Tuning a nanobody against a LytTR domain

The starting design is a nanobody set against a LytTR family DNA-binding domain-containing protein from Bacillales. Every structure and outcome here comes from computation, not measurement.

Target sequence: MTVKTEDKTLFINPEDIDYIEGAEGKVNIHFNNESFKADYTLNELEEKLKVYGFYRCHRSYIINLQKVTEMITWSKNSYSIKIDGLENTFVPLSRNRVKEIQGYFNSHTVQFTEN

Starting nanobody: QVQLQESGGGLVQAGSSLRLACAATGSNFNIVTMGWYRQAPGKQRGMVAIIWGTGKITYADSVKGRFTISRDNAKNTVYLQMNSLKPEDTATYYCHARVATSGPGVIRISGYWGQGTQVTVSS

A model of the two together, with the target as the first chain:
């Protein structure tokens, strides 16, 4: 996958991306414990990465579903996503997205009933 | 606590087809995601195909249109139908399962790997 920055075009394997963060009009792609400012909006990256198993979990965040390790409920309106290898990072999860993301990780699988 | 057993690998000529299977067994688990990854010599393990809990499917670009993932939930088995095989598809193919466990205010997602099955595609 090709990503445009202010300075140049980078080749990034989507599987290496941990999450994407938007703040103060800037979009940062986080991978390999580093971050790069990208010349894209979150909406553009959401669309580009949708086919690679990425999810817009918050108005300011896109996560790599392949790397999710925990979904944490702190309170009625406070939820977090943990990502593999990122011990000190808590990505916010919007309340209105909780049911949808749970579908990716809470299978509606029929119980195993082999008797 | 989940064991994954792959089968169906082998040596084939380019243009051939293979079907991999992966059966999940164990206790006290809720499998939410199953998929296939592959690793060629000297390369990092990469995603091939994932079936998410929703039934949505993610494919690597390099296999779209040639590979098809499917799942039999009654058997906890995932399959990978590999058509139009190329030498570049030569790799060890690993089954991967994600298992959700619930605790107070938390859902934890753990991954389990199979031992791998070799697919070799000669020209």
């Amino acid at each position: 996958m090709t990503v445009k920055t202010e300075d140049k075009t980078l080749f990034i394997n989507p599987e290496d991306i941990d999450y994407i963060e938007g703040a103060e009009g800037k979009v940062n792609i986080h991978f390999n414990n580093e971050s790069f400012k990208a010349d894209y909006t979150l909406n553009e990256l959401e669309e580009k990465l949708k086919v690679y198993g990425f999810y817009r979990c918050h108005r300011s965040y896109i996560i790599n579903l392949q790397k999710v390790t925990e979904m944490i409920t702190w309170s009625k309106n406070s939820y977090s996503i943990k990502i593999d290898g990122l011990e000190n990072t808590f990505v916010p999860l919007s309340r209105n997205r909780v049911k949808e993301i749970q579908g990716y990780f809470n299978s509606h699988t029929v119980q195993f009933t082999e008797n | 606590q989940v064991q994954l057993q792959e089968s169906g690998g082998g040596l084939v000529q380019a243009g051939s087809s293979l079907r991999l299977a992966c059966a999940a067994t164990g206790s006290n688990f809720n499998i939410v995601t199953m998929g296939w990854y592959r690793q060629a010599p000297g390369k990092q393990r990469g995603m091939v195909a994932i079936i998410w809990g929703t039934g949505k499917i993610t494919y690597a670009d390099s296999v779209k249109g040639r590979f098809t993932i499917s799942r039999d939930n009654a058997k906890n088995t995932v399959y990978l139908q590999m058509n139009s095989l190329k030498p570049e598809d030569t790799a060890t193919y690993y089954c991967h399962a994600r298992v959700a466990t619930s605790g107070p205010g938390v859902i934890r997602i753990s991954g389990y790997w199979g031992q791998g099955t070799q697919v070799t595609v000669s020209s």

Residues are numbered sequentially along each chain, not by an antibody scheme. The nanobody's CDR3 pairs backbone to backbone with the target strand running from Thr69 to Thr73. CDR2 lies against the target's Leu65–Gln66 loop and the helix carrying Tyr104, while CDR1 and the framework add further contacts. Each trial mutates the nanobody and is compared with the current lead, initially this design.

1. What do Ile50→Thr in CDR2 and Val106→Ile in CDR3 do together? Ile50 rests against the target's Gln66, and Val106 against its Glu70. Result: computed binding goes up, and this becomes the current lead. Thr50 adds a hydrogen bond to Gln66, while the longer Ile106 also reaches target Ile72. Either could account for the gain. Nearby, the nanobody's Lys56 switches its hydrogen bond from target Tyr104 to the backbone of target Lys50.

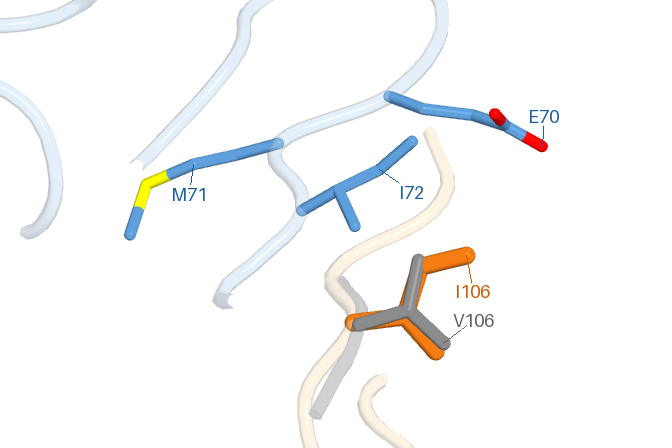
Val106→Ile beside Glu70, Met71 and Ile72, with the old side chain gray, the new one orange and target residues blue. Only one of the repeated predictions is pictured each time, with dashes for its possible hydrogen bonds; only those that persist from model to model count as bonds in the text.

2. How does Thr54→His fare in CDR2? Thr54 only grazes the target's Gly103 and Ser107. Result: predicted affinity holds about level, and the current lead stays. Histidine settles against target Tyr104, but a CDR1 contact with target Val110 disappears, perhaps offsetting it.

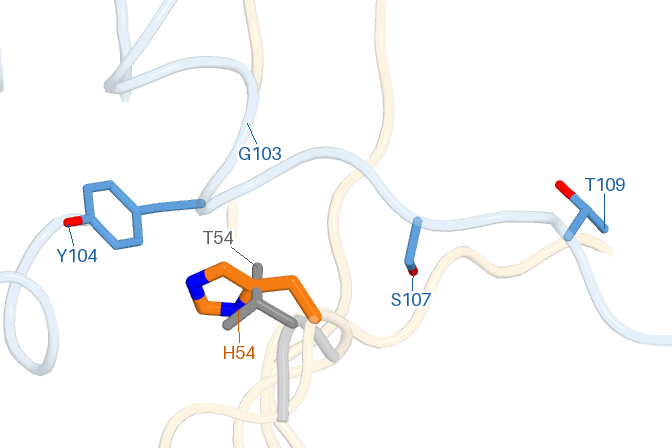
Thr54→His near target Gly103, Tyr104 and Ser107.

3. What happens with Thr58→Gly? This CDR2 threonine leans on the target's Tyr52. Result: the mutation is predicted to weaken binding and is dropped. Glycine makes no lasting contact, the nanobody shifts, and Thr50 loses its hydrogen bond to target Gln66. The threonine side chain probably helps seat CDR2.

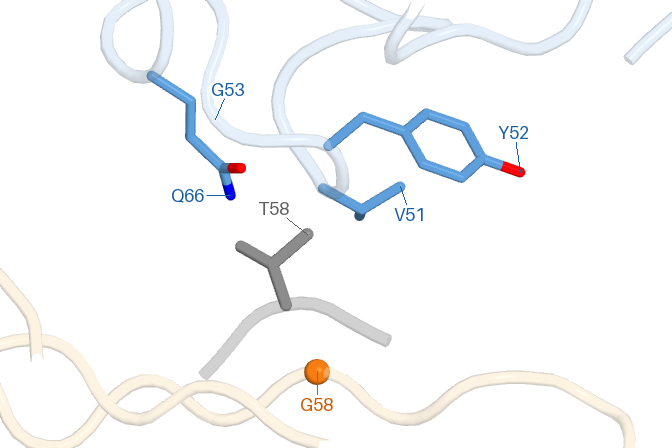
Thr58→Gly with target Tyr52 and Gln66.

4. What about Trp52→Ile in CDR2? The tryptophan lies against the target's Leu65, Gln66 and Tyr104. Result: computed binding goes down sharply, so tryptophan stays. Isoleucine only brushes target Gln66 and Val110, and the nanobody loses several hydrogen bonds while gaining one. A short, branched side chain apparently cannot cover this patch as a flat ring does.

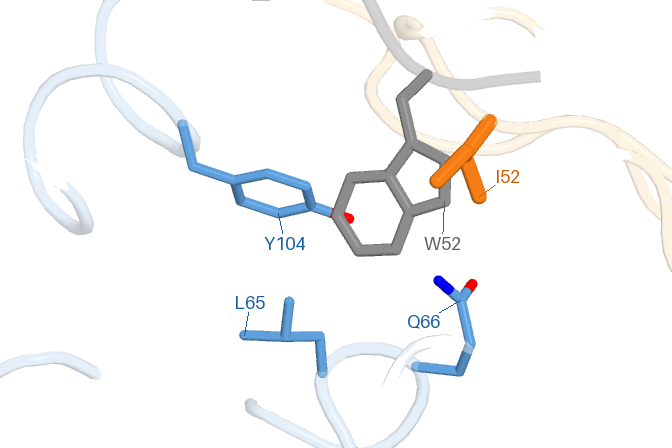
Trp52→Ile with target Leu65, Gln66 and Tyr104.

5. How do Phe29→Thr in CDR1 and Arg108→Lys in CDR3 compare with the current lead? Phe29 skims the target's Val110, and Arg108 forms a salt bridge with its Glu70. Result: the pair performs about equally in silico and is not kept. Thr29 has no stable contact, and Lys108 sits against Glu70 without the salt bridge, suggesting that the bridge is dispensable.

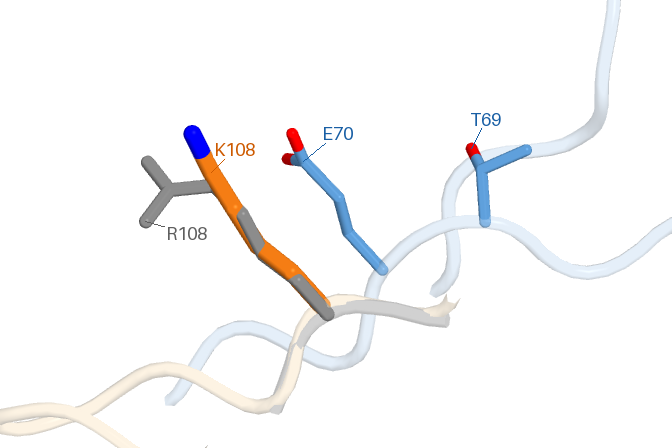
Arg108→Lys beside target Thr69 and Glu70.

6. What does Arg108→Pro do? It replaces the same partner of target Glu70, midway along the paired stretch of CDR3. Result: predicted affinity falls steeply, with no reliable placement for the nanobody, and arginine stays. Since lysine was tolerated, the likely problem is proline's ring, which restricts the backbone and may distort the strand pairing on either side.

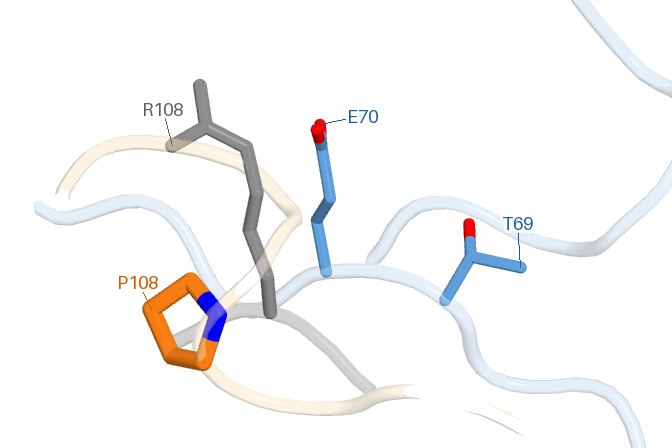
Arg108→Pro near target Thr69 and Glu70, with the designs superimposed.

7. What comes of Ile106→Thr with Ile109→Val, both in CDR3? Ile106 contacts the target's Glu70 and Ile72. Ile109 nestles against its Val68, Thr69 and Phe105, and shares a backbone hydrogen bond with Thr69. Result: the pair is predicted to destabilize the complex severely and is discarded. No dependable binding arrangement emerges. Both mutations trim nonpolar surface, a plausible cause, though their effects cannot be separated.

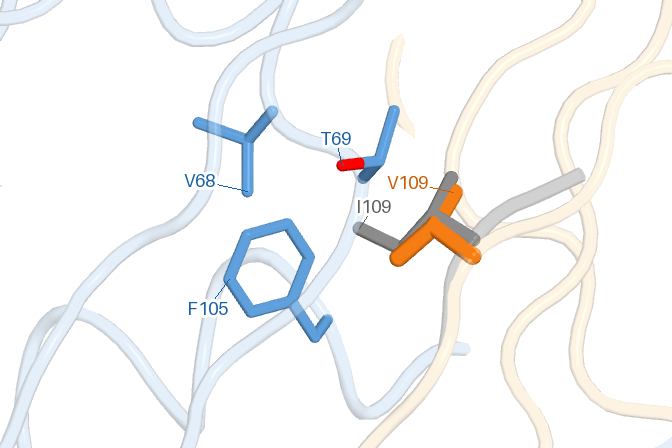
Ile109→Val with target Val68, Thr69 and Phe105.

8. How does Arg98→Leu play out in CDR3? Arg98 lies along the target's Gln66 and hydrogen-bonds to the backbone of its Leu65 and Val68. Result: the variant underperforms badly in silico, with no trustworthy docking position, and the current lead stands. Leucine cannot donate side-chain hydrogen bonds to the loop's carbonyls, so an anchor is probably lost.

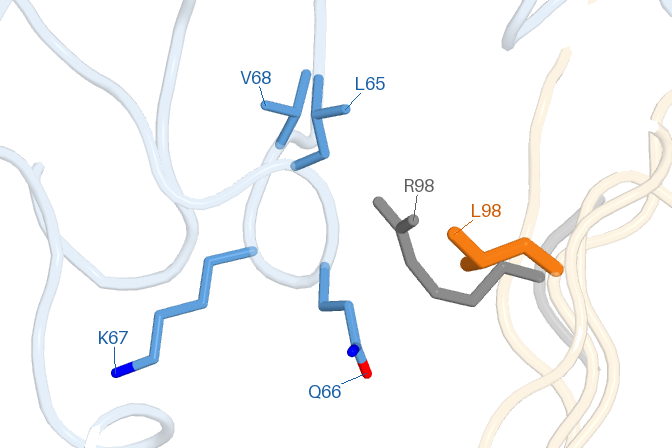
Arg98→Leu at target Leu65 through Val68, with the designs superimposed.

9. What follows from Lys56→Met in CDR2? The lysine hydrogen-bonds to the backbone of the target's Lys50. Result: predicted affinity rises, making this the current lead. Met56 now rests on target Tyr104, as does the nanobody's Thr54. A flexible, uncharged side chain against that aromatic ring seems worth more than the lost hydrogen bond.

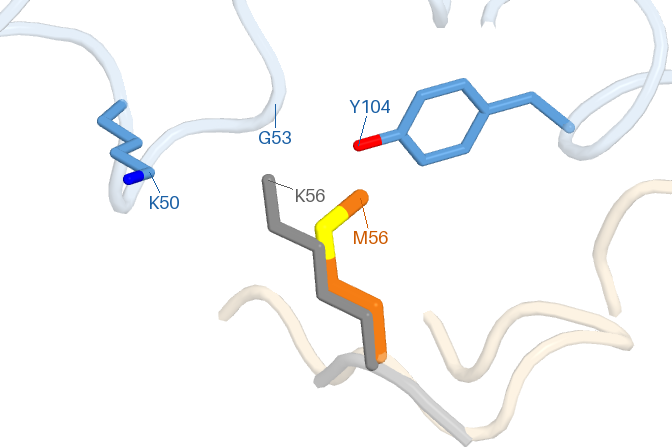
Lys56→Met among target Lys50, Gly53 and Tyr104.

10. What is the effect of Phe29→Ile with Ile109→Met? Phe29 now has a backbone hydrogen bond with the target's Val110, while Ile109 contacts its Val68, Thr69 and Phe105. Result: computed binding is essentially unchanged, and neither is adopted. Ile29 only grazes Val110. Met109 loses Val68 but keeps Phe105 and the backbone bond to Thr69, which may be enough.

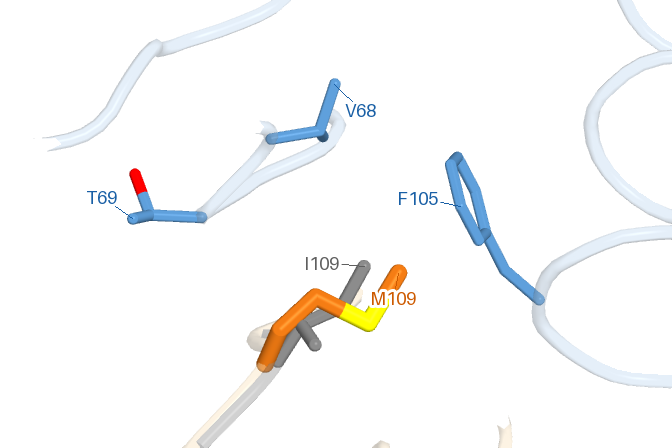
Ile109→Met with target Val68, Thr69 and Phe105.

11. How does Arg98→Asn turn out? Arg98 still bonds to the backbone of the target's Leu65 and Val68. Result: the mutation is predicted to weaken binding greatly and is set aside. The nanobody moves, and Asn98 scarcely meets target Gln66. Asparagine can donate hydrogen bonds but is short and neutral, so this site probably needs arginine's reach, its charge or both.

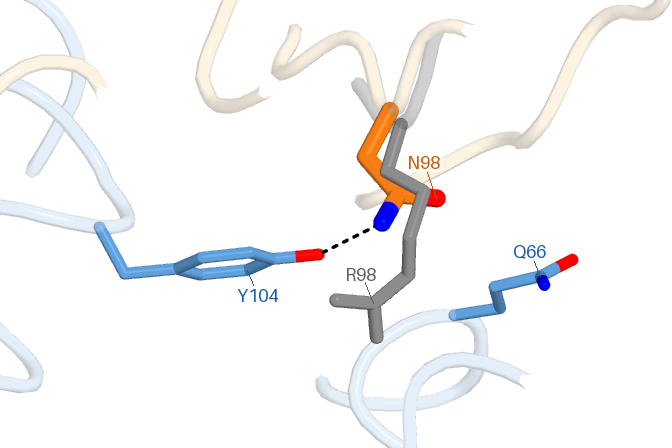
Arg98→Asn near target Gln66 and Tyr104, with the designs superimposed.

12. What do Thr54→Ser and Ile109→Leu bring? Thr54 touches the target's Tyr104, and Ile109 sits against its Val68, Thr69 and Phe105. Result: predicted affinity hardly moves, so the current lead remains. Both replacements preserve those contacts, and Leu109 keeps the backbone bond to Thr69. Position 109 appears to accept several sizeable nonpolar shapes.

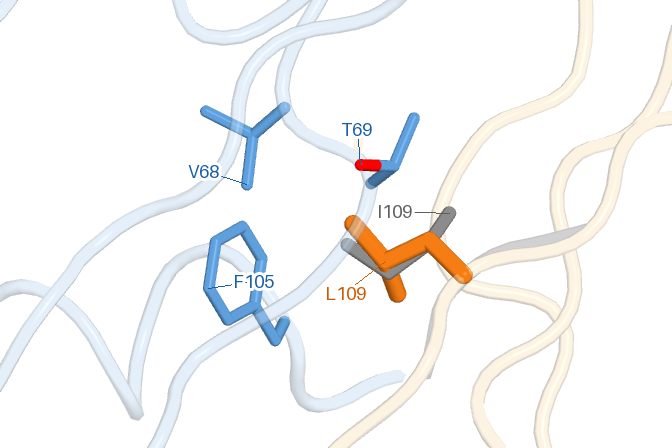
Ile109→Leu with target Val68, Thr69 and Phe105.

13. And Phe29→Thr with Thr54→Ala? Phe29 bonds through its backbone to the target's Val110, and Thr54 leans on its Tyr104. Result: the variant ties with the current lead in silico and is not carried forward. Thr29 merely skims target Thr109 and Val110, and Ala54 skims target Gly103. Neither original contact seems to matter much.

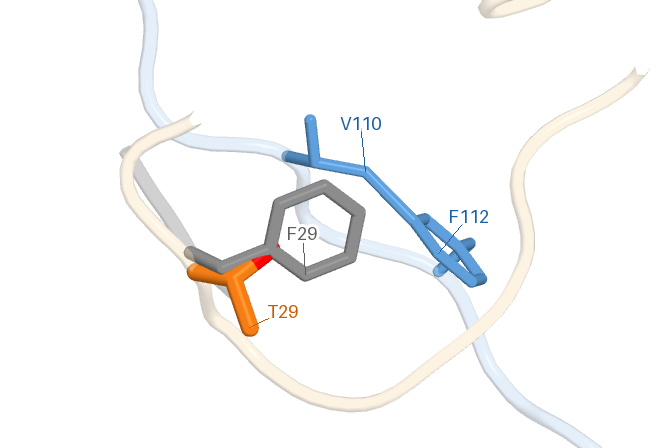
Phe29→Thr near target Val110 and Phe112.

14. How do the CDR2 neighbors Trp52→Phe and Gly53→Asn perform? Trp52 covers the target's Leu65, Gln66 and Tyr104, while the nanobody's Gly53 is in faint contact with target Ser107. Result: the pair is predicted to stabilize the complex and becomes the current lead. Phe52 keeps all three contacts, and Asn53 just brushes target Asn106. The nanobody's Thr58 gains a hydrogen bond to Gln66, and its Met56 reaches target Gly53. A smaller ring may let CDR2 settle differently, but neither mutation was tried alone.

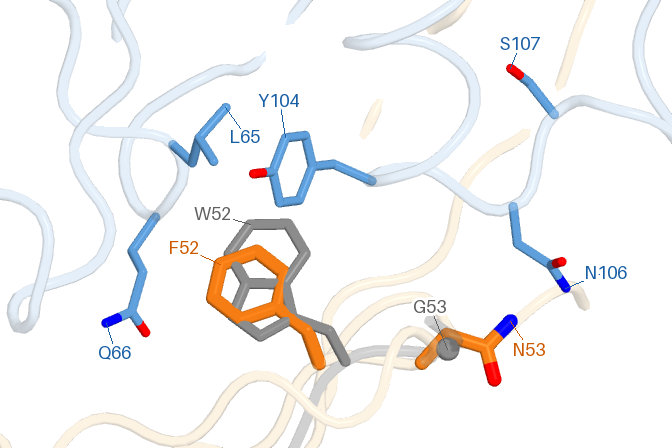
Trp52→Phe and Gly53→Asn with target Leu65, Gln66, Tyr104, Asn106 and Ser107.

15. What happens when CDR3 takes Ile107→His and Ile109→Glu? Ile107 lies on the target's Met71, and Ile109 on its Thr69 and Phe105, with backbone bonds to Met71 and Thr69 respectively. Result: computed binding goes down drastically, leaving no credible arrangement, and both isoleucines stay. Polar or charged groups probably suit this greasy surface poorly, though either mutation could be responsible.

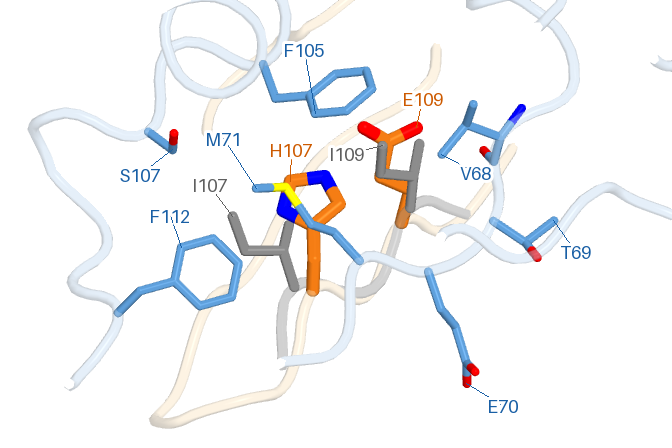
Ile107→His and Ile109→Glu near target Thr69, Met71 and Phe105, with the designs superimposed.

16. What about Tyr59→Arg in CDR2 with Ile107→Arg in CDR3? Tyr59 has only a glancing contact with the target's Tyr52, while Ile107 pairs with and rests on its Met71. Result: predicted affinity falls a long way, the nanobody's position becomes uncertain, and the current lead is retained. A charge against Met71 is the likelier cause, but Arg59 cannot be ruled out.

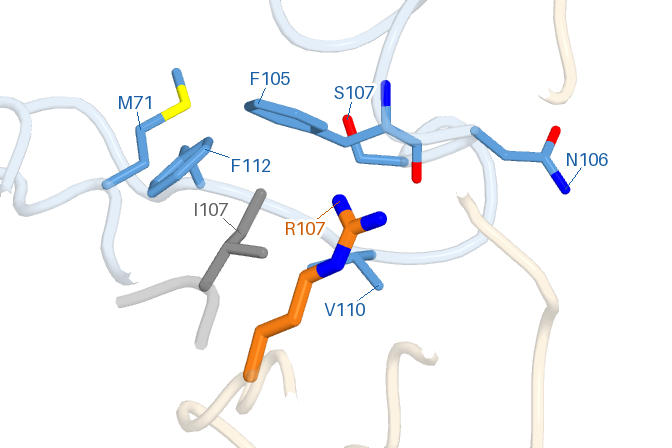
Ile107→Arg near target Met71, Phe105 and Phe112, with the designs superimposed.

The best design overall comes from trial 14 and carries Ile50→Thr, Trp52→Phe, Gly53→Asn, Lys56→Met and Val106→Ile. It far outperforms the start in silico, with a confidently modelled interface.

Final nanobody: QVQLQESGGGLVQAGSSLRLACAATGSNFNIVTMGWYRQAPGKQRGMVATIFNTGMITYADSVKGRFTISRDNAKNTVYLQMNSLKPEDTATYYCHARVATSGPGIIRISGYWGQGTQVTVSS

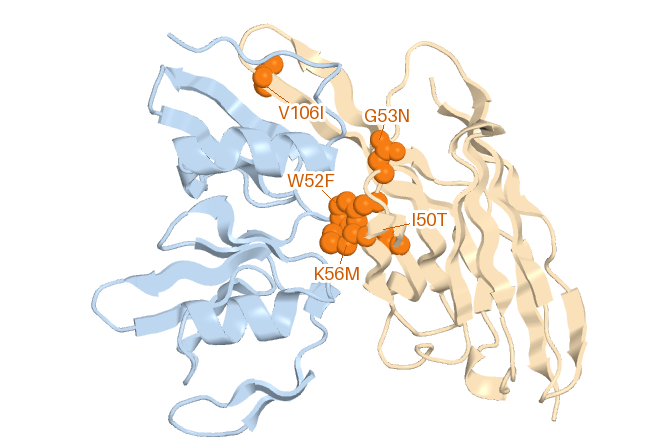
The final complex, with the target pale blue, the nanobody pale orange and side chains that differ from the start as orange spheres.

So what does this target want? The predictions favor a CDR3 that pairs with the target's Thr69–Thr73 strand and carries sizeable nonpolar side chains: isoleucine at 106 and 107, and isoleucine, leucine or methionine at 109. The evidence for these comes from paired mutations. Arg98 is favored for gripping the target's Leu65–Val68 backbone, while position 108 takes arginine or lysine.

In CDR2, the predictions favor an aromatic ring at 52, methionine at 56 against target Tyr104, and threonines at 50 and 58 that can hydrogen-bond to target Gln66. Nanobody positions 29 and 54 look permissive. The changes to avoid are shortening Arg98, removing the ring at 52 or the side chain at 58, placing proline in the paired strand and, probably, putting polar or charged groups at 107 and 109.